The target is the AraC effector-binding domain-containing protein from Desulfovibrio vulgaris.

Target sequence: MNVRIEDMPDLRVACIHAPGPYATAAPQAWQELSAWMGHNQMLTFETLFVGVLGDTPCGLASESTGYDAGVSVPQHIEADGYVSVRIIAGGPCATIVHKGPHKTLAEVWASLYWEWLPASGRITREAPCVEVYLNAPDSTPDHELLTRLHLPLSPI

Starting minibinder: MSRREREEEIERLFKGGSFESQLKLYWIVASYKATIDWIEENPGGGEAERLKRAKLEQKEREYAEKKPELVEIIKEYRRKKRENQ

A model of the two together, with the target as the first chain:
Amino acid sequence: MNVRIEDMPDLRVACIHAPGPYATAAPQAWQELSAWMGHNQMLTFETLFVGVLGDTPCGLASESTGYDAGVSVPQHIEADGYVSVRIIAGGPCATIVHKGPHKTLAEVWASLYWEWLPASGRITREAPCVEVYLNAPDSTPDHELLTRLHLPLSPI
Amino acid sequence: MSRREREEEIERLFKGGSFESQLKLYWIVASYKATIDWIEENPGGGEAERLKRAKLEQKEREYAEKKPELVEIIKEYRRKKRENQ
């Protein structure tokens, strides 16, 4: 497992919550978020497309139903009747870039949280785990999808 | 045309488009950057890496039929990224 520890900046995210099973709820949340983006003219080449995980980063998160579809936004974009805005506090993160289908991400999260983290001697901090989707979801073969995982760590 | 002028041209093309067009351009550029970063961070040197580079070049050629000015700007980004290791 090729894990780095990097300082990440604060991330301001416009979010739509995806309740229930990921297979049905996540596509709907992304569709609604995309429509919102079209009305708000916020897209830049620096925009990050993210999944914000609610409880734990491993496969257990699907049992707790915690997933927000999100995009990073500049300071002038505010919450409205469609999106909430969350500030994900920056700081050190364990990061890894995974190549593969999104359905395999739960296994990567489990390895990062249950295997890497205990061996590292580090402790997590109070911040959500984040997935950053790095390449085109609709036109990239599943086995070529690239996702960066952020596991927030307490500073040393 | 200087590198800075090419980058400014990409921004003008981006801002001038519909949201659907902006999103397509965003993902083309993002996917290109992500592929280059992956290759650089995973330097096995092997056939798999050459195949990925060949696939990226094929995608650039396919897009060149539709937006040739953008392809030149993307190629310049790729070259600069390799030089800056």
């Amino acid at each position: 497992m090729n894990v780095r520890i990097e300082d990440m900046p604060d991330l301001r995210v416009a979010c739509i919550h995806a309740p229930g099973p990921y297979a049905t709820a996540a596509p709907q949340a992304w569709q609604e978020l995309s429509a919102w983006m079209g009305h708000n003219q916020m897209l830049t080449f620096e925009t990050l497309f993210v999944g914000v995980l609610g409880d734990t980063p491993c496969g257990l998160a699907s049992e707790s139903t915690g997933y927000d579809a999100g995009v990073s936004v500049p300071q002038h974009i505010e919450a409205d009747g469609y999106v909430s805005v969350r500030i994900i506090a920056g700081g050190p993160c364990a990061t890894i870039v995974h190549k593969g289908p999104h359905k395999t991400l739960a296994e990567v999260w489990a390895s990062l949280y249950w295997e890497w983290l205990p061996a590292s001697g580090r402790i997590t901090r109070e911040a959500p785990c984040v997935e950053v989707y790095l390449n085109a979801p609709d036109s990239t073969p599943d086995h070529e999808l690239l996702t960066r995982l952020h596991l927030p760590l307490s500073p040393i | 045309m200087s590198r800075r002028e090419r980058e400014e041209e990409i921004e003008r093309l981006f801002k001038g488009g519909s949201f659907e067009s902006q999103l397509k351009l965003y993902w083309i550029v993002a996917s290109y950057k992500a592929t280059i970063d992956w290759i650089e961070e995973n330097p096995g040197g092997g056939e798999a890496e050459r195949l990925k580079r060949a696939k990226l070049e094929q995608k650039e050629r396919e897009y060149a039929e539709k937006k040739p000015e953008l392809v030149e700007i993307i190629k310049e980004y790729r070259r600069k990224k390799r030089e800056n290791q």

All structures and binding outcomes here are computer predictions, not measurements.

## Round 1

How is predicted binding affected by W38E + R53K?

Result: It isn't, really, so the starting design remains the template, the best design so far. The binder's Trp38, in helix 2, rests against the target's Val97, Lys99 and Leu146. Glu38 exchanges that packing for a salt bridge to Lys99, apparently an even trade. Position 53 makes no lasting target contact as Arg or Lys.

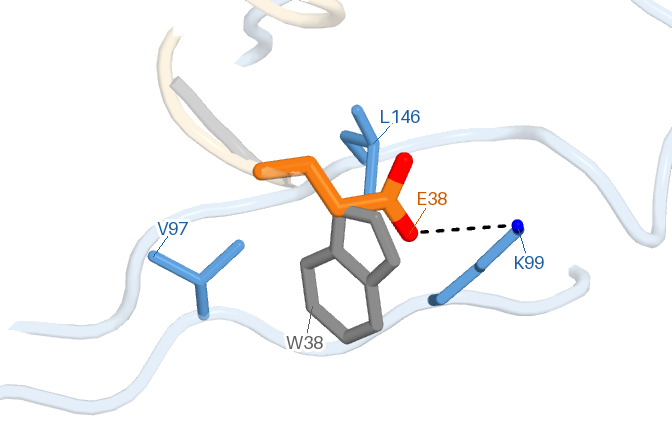
W38E beside target Val97, Lys99 and Leu146, with the old side chain gray, the new one orange and target residues blue. Only one of the repeated predictions is pictured each time, with dashes for its possible hydrogen bonds; the text follows the consensus of the predictions, so the two can differ.

## Round 2

Does Y26F + K52R disrupt the binder's association with the target?

Result: No, predicted association is about the same, and the template stays. The binder's Tyr26, in helix 2, lies against target Leu43, Phe45, Thr47 and Phe49 and hydrogen-bonds to the Thr47 backbone. Phe26 loses that bond but keeps the packing and adds Thr44, suggesting that the ring matters more than the hydroxyl. Arg52 no longer puts a positive charge near target Lys99, to no evident benefit.

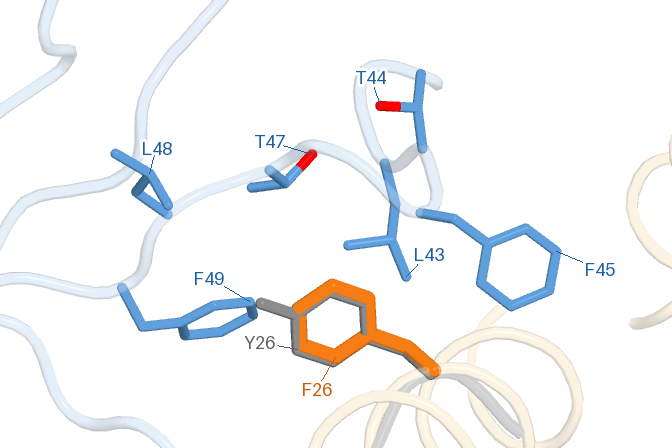
Y26F with target Leu43, Thr44, Phe45, Thr47, Leu48 and Phe49.

## Round 3

Verdict on W38E + P43F + A64G?

Result: Predicted to be beneficial, and this becomes the template. The binder's Glu38 again pairs with target Lys99, now also packing against it and Leu146, while binder Glu41 gains a hydrogen bond to target Asn2. Binder positions 43, in a loop, and 64, in helix 3, stay off the target. Since W38E brings no gain in round 1, these two may help indirectly, but their effects cannot be separated.

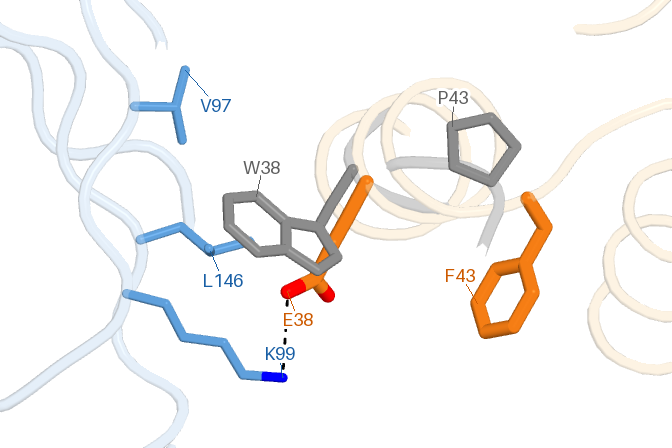
W38E + P43F, with target Val97, Lys99 and Leu146.

## Round 4

What happens to affinity when I10K + F19Q + V29I is introduced?

Result: Predicted affinity falls sharply, and the template is kept. The binder's Phe19, in helix 2, covers Met37 and Gly38 on a target helix. Polar Gln19 reaches only Gly38, and binder Trp27 loses touch with target Tyr133. Ile29 meets target Phe45 just as Val29 does, and position 10 has no steady contact either way, so losing the ring is the likeliest cause.

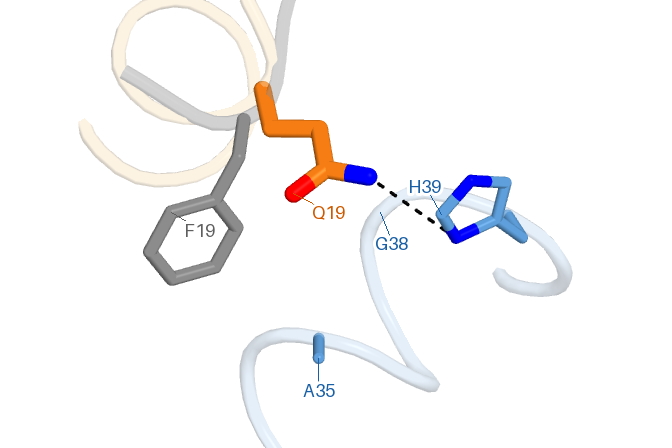
F19Q near target Ala35, Gly38 and His39, with the old binder laid onto the new pose.

## Round 5

Does G17M + K59F make the association less stable?

Result: No, it is predicted to become more stable, and both substitutions enter the template. Neither binder position, 17 in a loop or 59 in helix 3, holds onto the target before or after. Binder Phe14 even loses its contact with target Thr44, so the contacts leave this gain unexplained.

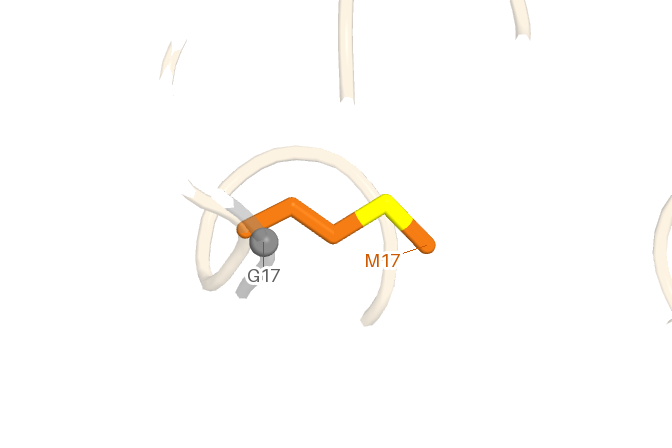
G17M, with no target residue close enough to draw.

## Round 6

How is predicted binding affected by F14M + F19L?

Result: Very negatively, so neither is kept. The binder's Phe14, in helix 1, touches target Leu43 and Phe45, whereas Met14 retains only Phe45. Leu19 keeps target Met37 and Gly38 but misses Leu43, which Phe19 reaches in this template. Both replacements are hydrophobic, so this surface may need the breadth of an aromatic ring at one position or both.

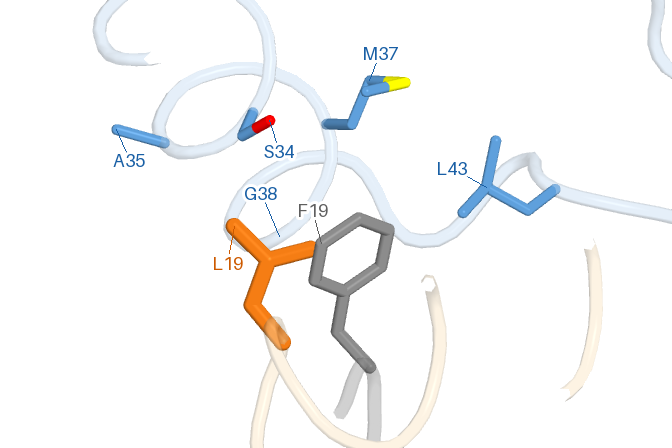
F19L with target Ser34, Ala35, Met37, Gly38 and Leu43.

## Round 7

Does L25Y + W27Y + A34H disrupt the association?

Result: No, modelled association is essentially unaffected, and the template stands. In the binder's helix 2, Tyr25 takes over Leu25's contact with target Phe45. Tyr27 keeps Trp27's hold on target Phe49, Asn135, Ala136 and Pro137, missing only Tyr133, so a smaller aromatic seems adequate. His34 meets target Leu146 where Ala34 meets Leu134. Binder Glu38 loses its salt bridge without an overall penalty.

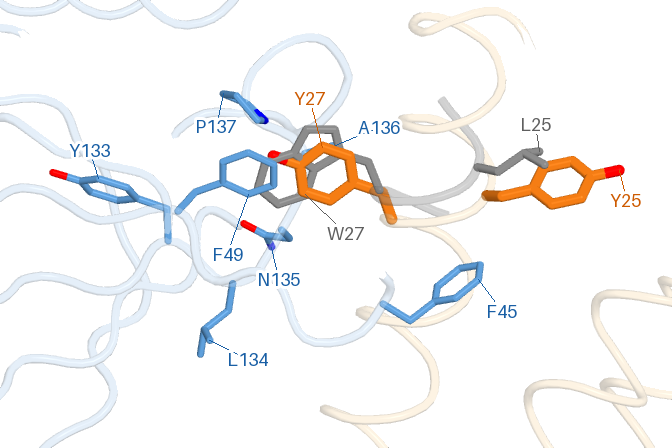
W27Y + L25Y with target Phe45, Phe49 and the stretch from Tyr133 to Pro137.

## Round 8

Verdict on Y26W + W27I?

Result: Strongly detrimental in the prediction, and the template is unchanged. Binder Trp26 still hydrogen-bonds to the target's Thr47 backbone but no longer packs against Phe45 or Thr47. Ile27 touches only Ala136 of the broad patch that Trp27 covers, and binder Leu23 loses target Phe49. A short, branched side chain probably cannot replace a ring at 27, though Trp26 may share the blame.

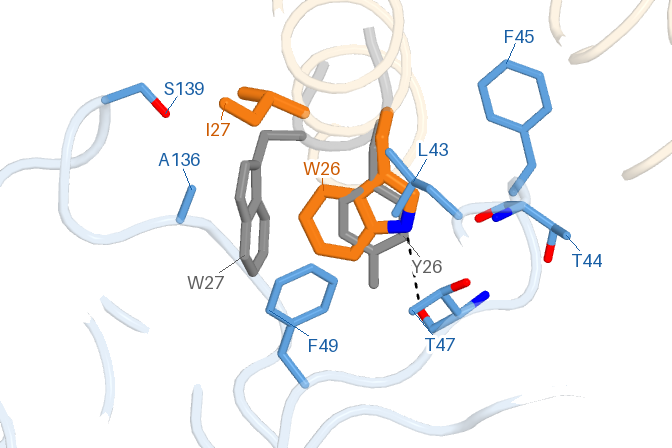
Y26W + W27I with target Leu43, Phe45, Thr47, Phe49 and Ala136 among the residues drawn.

## Round 9

What happens to affinity with E38L + I73L?

Result: Computed affinity drops steeply, so the template stays. Binder Leu38 cannot pair with target Lys99 as Glu38 does, and only grazes Val97 and Leu146. It seems to offer neither glutamate's charge nor tryptophan's broad packing. In binder helix 4, Leu73 gives up Ile73's contact with target Phe45, which could matter just as much.

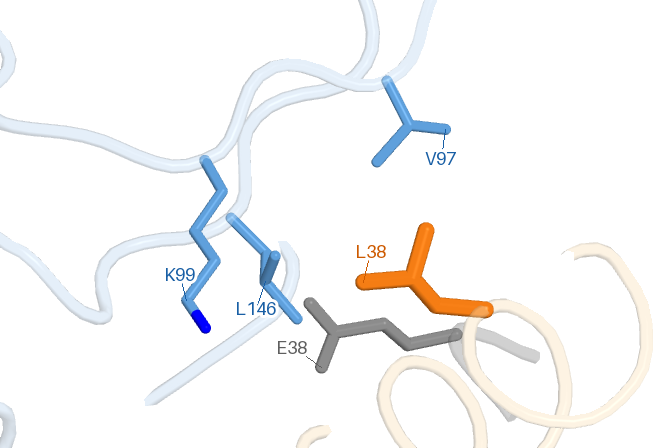
E38L with target Val97, Lys99 and Leu146.

## Round 10

Does F14K + A34S make the association less stable?

Result: Yes, it is predicted to be much less stable, and both are dropped. Binder Lys14 merely brushes target Leu43 and Thr44, abandoning Phe14's contact with Phe45, which binder Tyr26 also loses. A charged side chain is probably a poor cover for this hydrophobic loop. Binder Ser34 trades Ala34's packing on target Leu134 for a hydrogen bond to its backbone, without rescuing the design.

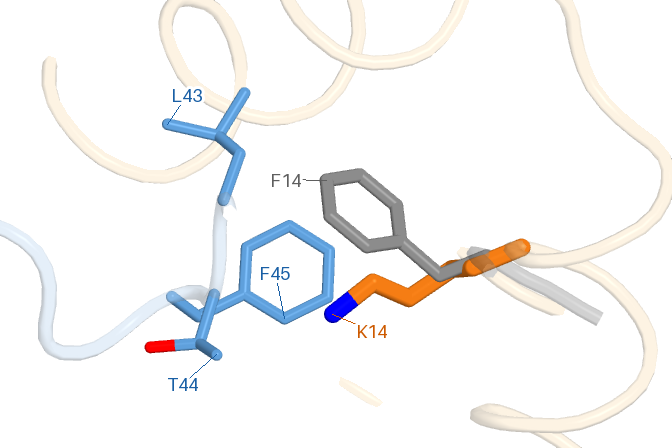
F14K with target Leu43, Thr44 and Phe45.

## Round 11

How is predicted binding affected by F19K + L25V?

Result: Very negatively, and the template is retained. The model cannot place this binder reliably, so its new contacts are unknown. The substitutions remove binder Phe19 from target Met37, Gly38 and Leu43 and shorten Leu25, which touches target Phe45. Either could weaken the hydrophobic packing.

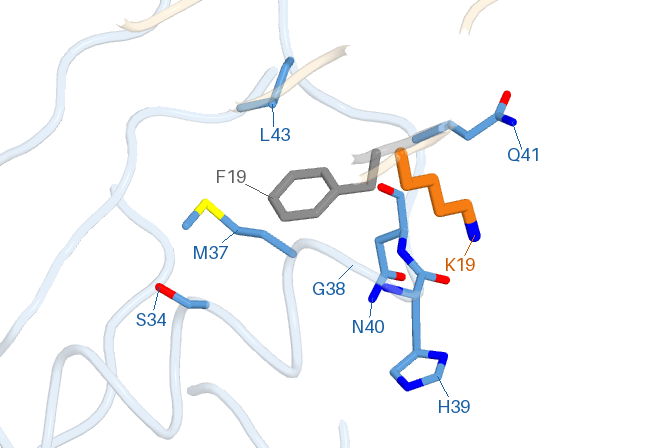
F19K with target Met37, Gly38, Leu43 and nearby residues.

## Round 12

Does F19S + K33T disrupt the association?

Result: Yes, predicted association is severely disrupted, and neither is carried forward. Again no dependable binding arrangement emerges. Binder Lys33 only skims target Phe45 and Glu46 in the template, so the stronger suspect is the exchange of Phe19's large ring for a small, polar serine.

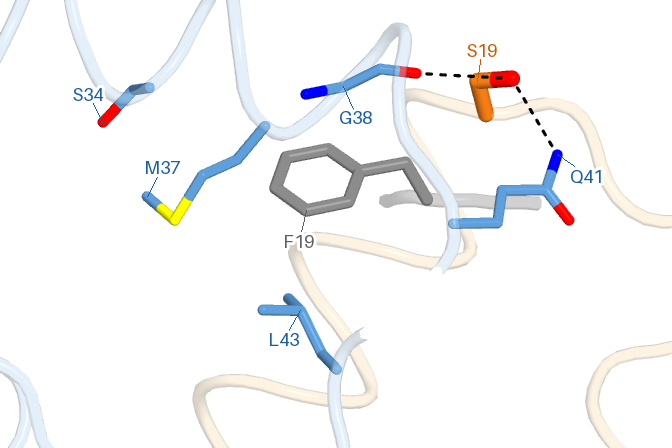
F19S with target Ser34, Met37, Gly38, Gln41 and Leu43.

## Round 13

Verdict on F19T + A34W + E38I?

Result: Predicted to be highly detrimental, leaving the template in place. Binder Thr19 keeps only target Gly38. Trp34 packs against target Leu134 and hydrogen-bonds to its backbone, while Ile38 gives up the Lys99 salt bridge to lie against Val97 and Leu134. The binder shifts, and its Ile73 leaves target Phe45. The new contacts apparently cannot offset the losses.

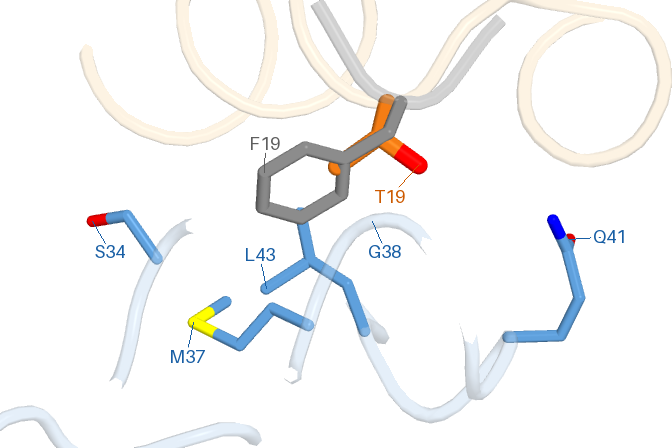
F19T with target Ser34, Met37, Gly38, Gln41 and Leu43.

## Round 14

What happens to affinity with E9L + E76D?

Result: Predicted affinity rises, making this the new template. Neither binder position, 9 in helix 1 or 76 in helix 4, contacts the target steadily. However, binder Ile10 now packs against target Thr44 and Phe45, and binder Leu13 joins it on Phe45. The pair may help helix 1 settle against this target loop.

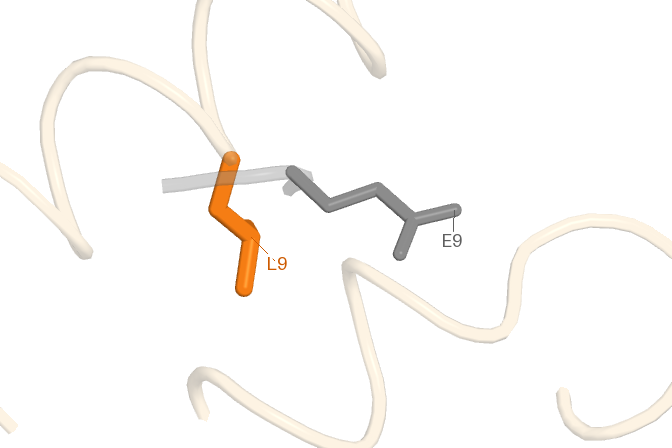
E9L, with no target residue close enough to draw.

## Round 15

Does M17G + Y26K make the association less stable?

Result: Yes, far less stable in the model, so the template holds. Binder Lys26 preserves Tyr26's contacts, including the backbone hydrogen bond, but a flexible, charged chain probably suits these hydrophobic neighbours less well than a ring. Gly17 undoes part of round 5 and may loosen the binder's loop. Binder Ile10 and Phe14 also lose target Thr44 and Leu43, respectively. Either substitution could be responsible.

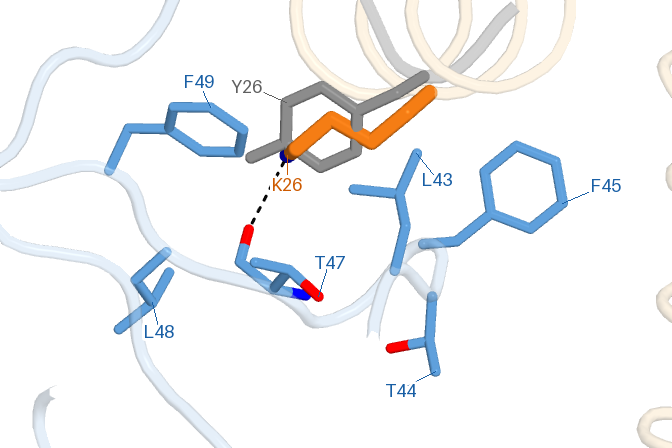
Y26K with target Leu43, Thr44, Phe45, Thr47, Leu48 and Phe49.

## Round 16

How is predicted binding affected by E40D + F43A?

Result: Hardly at all, and the template stays. Binder positions 40, in helix 2, and 43, in the following loop, have no lasting target contact in either design. The Phe43 ring acquired in round 3 therefore appears dispensable here.

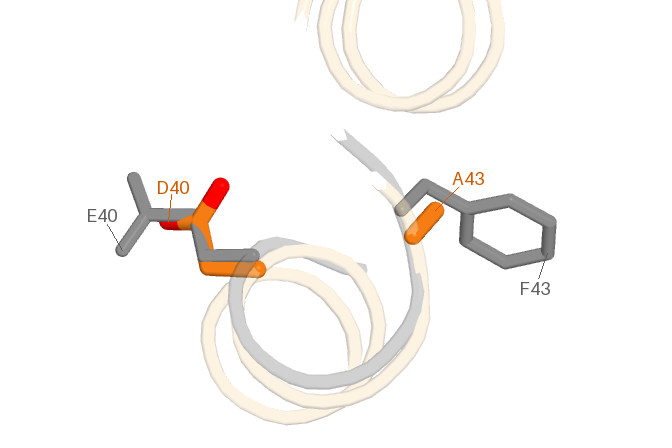
E40D + F43A, with no target residue close enough to draw.

## Round 17

Does R6V + L13M + E41I disrupt the association?

Result: Yes, predicted association weakens, and the template is kept. The binder's Glu41, in helix 2, forms a salt bridge with target Arg4 and a hydrogen bond with Asn2. Ile41 can make neither and rests on target Val97 instead, plausibly a poor trade. Binder Met13 keeps target Phe45 and position 6 stays clear of the target, though helix 1 loses contacts with target Leu43 and Thr44.

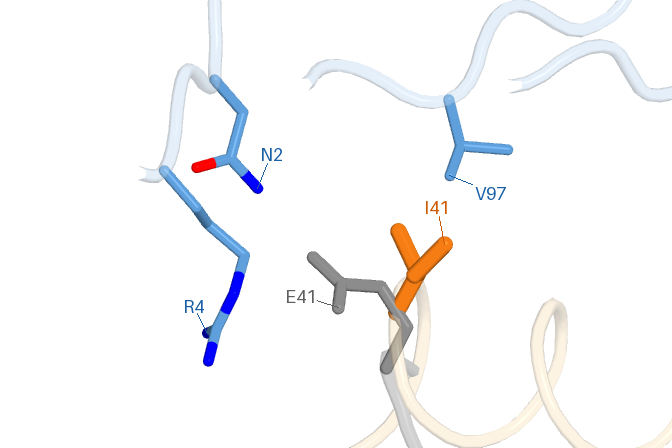
E41I with target Asn2, Arg4 and Val97.

## Round 18

Verdict on L23W + A34Y?

Result: Very detrimental by prediction, so neither is adopted. The binder's Leu23, in helix 2, fits against target Leu43 and Phe49. Trp23 keeps Phe49 but leaves Leu43, reaching Pro137 and hydrogen-bonding to Asp138. Binder Tyr34 bonds to the target's Phe45 backbone, whereas Ala34 lightly touches Leu134 and Leu146. The binder moves, and its Leu13 loses Phe45, suggesting that the added bulk displaces it.

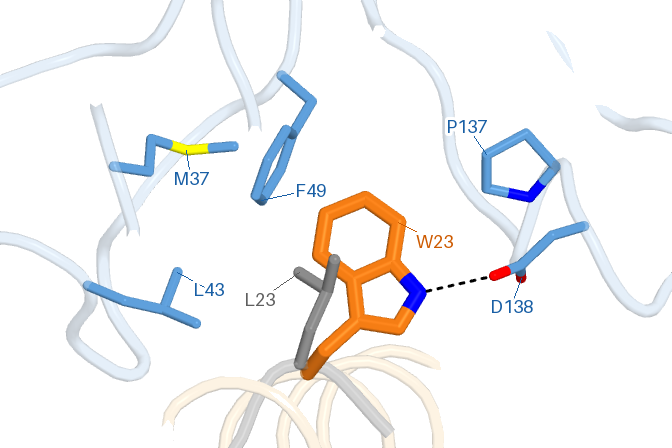
L23W with target Met37, Leu43, Phe49, Pro137 and Asp138.

## What the predictions favor

The best design comes from round 14 and carries E9L + G17M + W38E + P43F + K59F + A64G + E76D. Its interface is modelled with confidence, and it is predicted to bind far better than the starting design.

Final sequence: MSRREREELIERLFKGMSFESQLKLYWIVASYKATIDEIEENFGGGEAERLKRAKLEQFEREYGEKKPELVEIIKDYRRKKRENQ

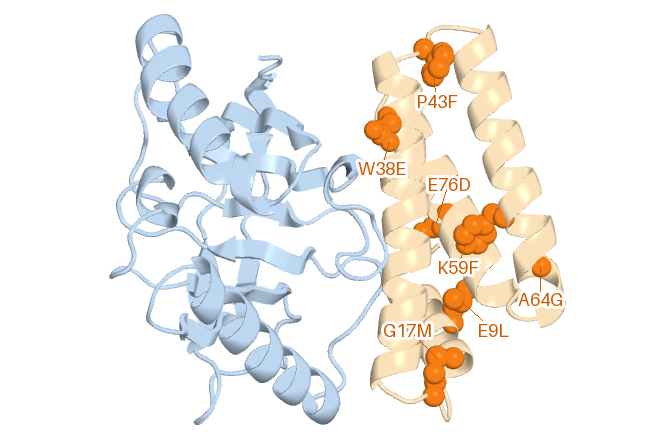
The final complex, with the target pale blue, the binder pale orange and side chains that differ from the start as orange spheres.

The predictions favor hydrophobic cover for the target's Leu43, Phe45 and Phe49. Binder Ile10, Leu13, Phe14, Leu25, Tyr26, Val29, Leu70 and Ile73 gather around Phe45, Lys33 bonds to its backbone, and Leu23 bridges Leu43 and Phe49. Aromatic rings appear most valuable: Phe at 14, Phe at 19 over target Met37 and Gly38, Tyr or Phe at 26, and Trp or Tyr at 27 against target Asn135 to Pro137.

Toward the end of binder helix 2, the predictions favor Glu41 facing target Arg4 and Asn2, and Glu38 facing Lys99, although Trp38 does comparably. Positions off the interface are worth varying too, since every gain includes such substitutions.

The changes to avoid, each seen only alongside others, are losing the rings at binder positions 14, 19, 26 or 27, putting aliphatic side chains at 38 or 41, and enlarging 23 and 34 together. Phe19 looks especially hard to replace, as every design without it is predicted to bind far worse.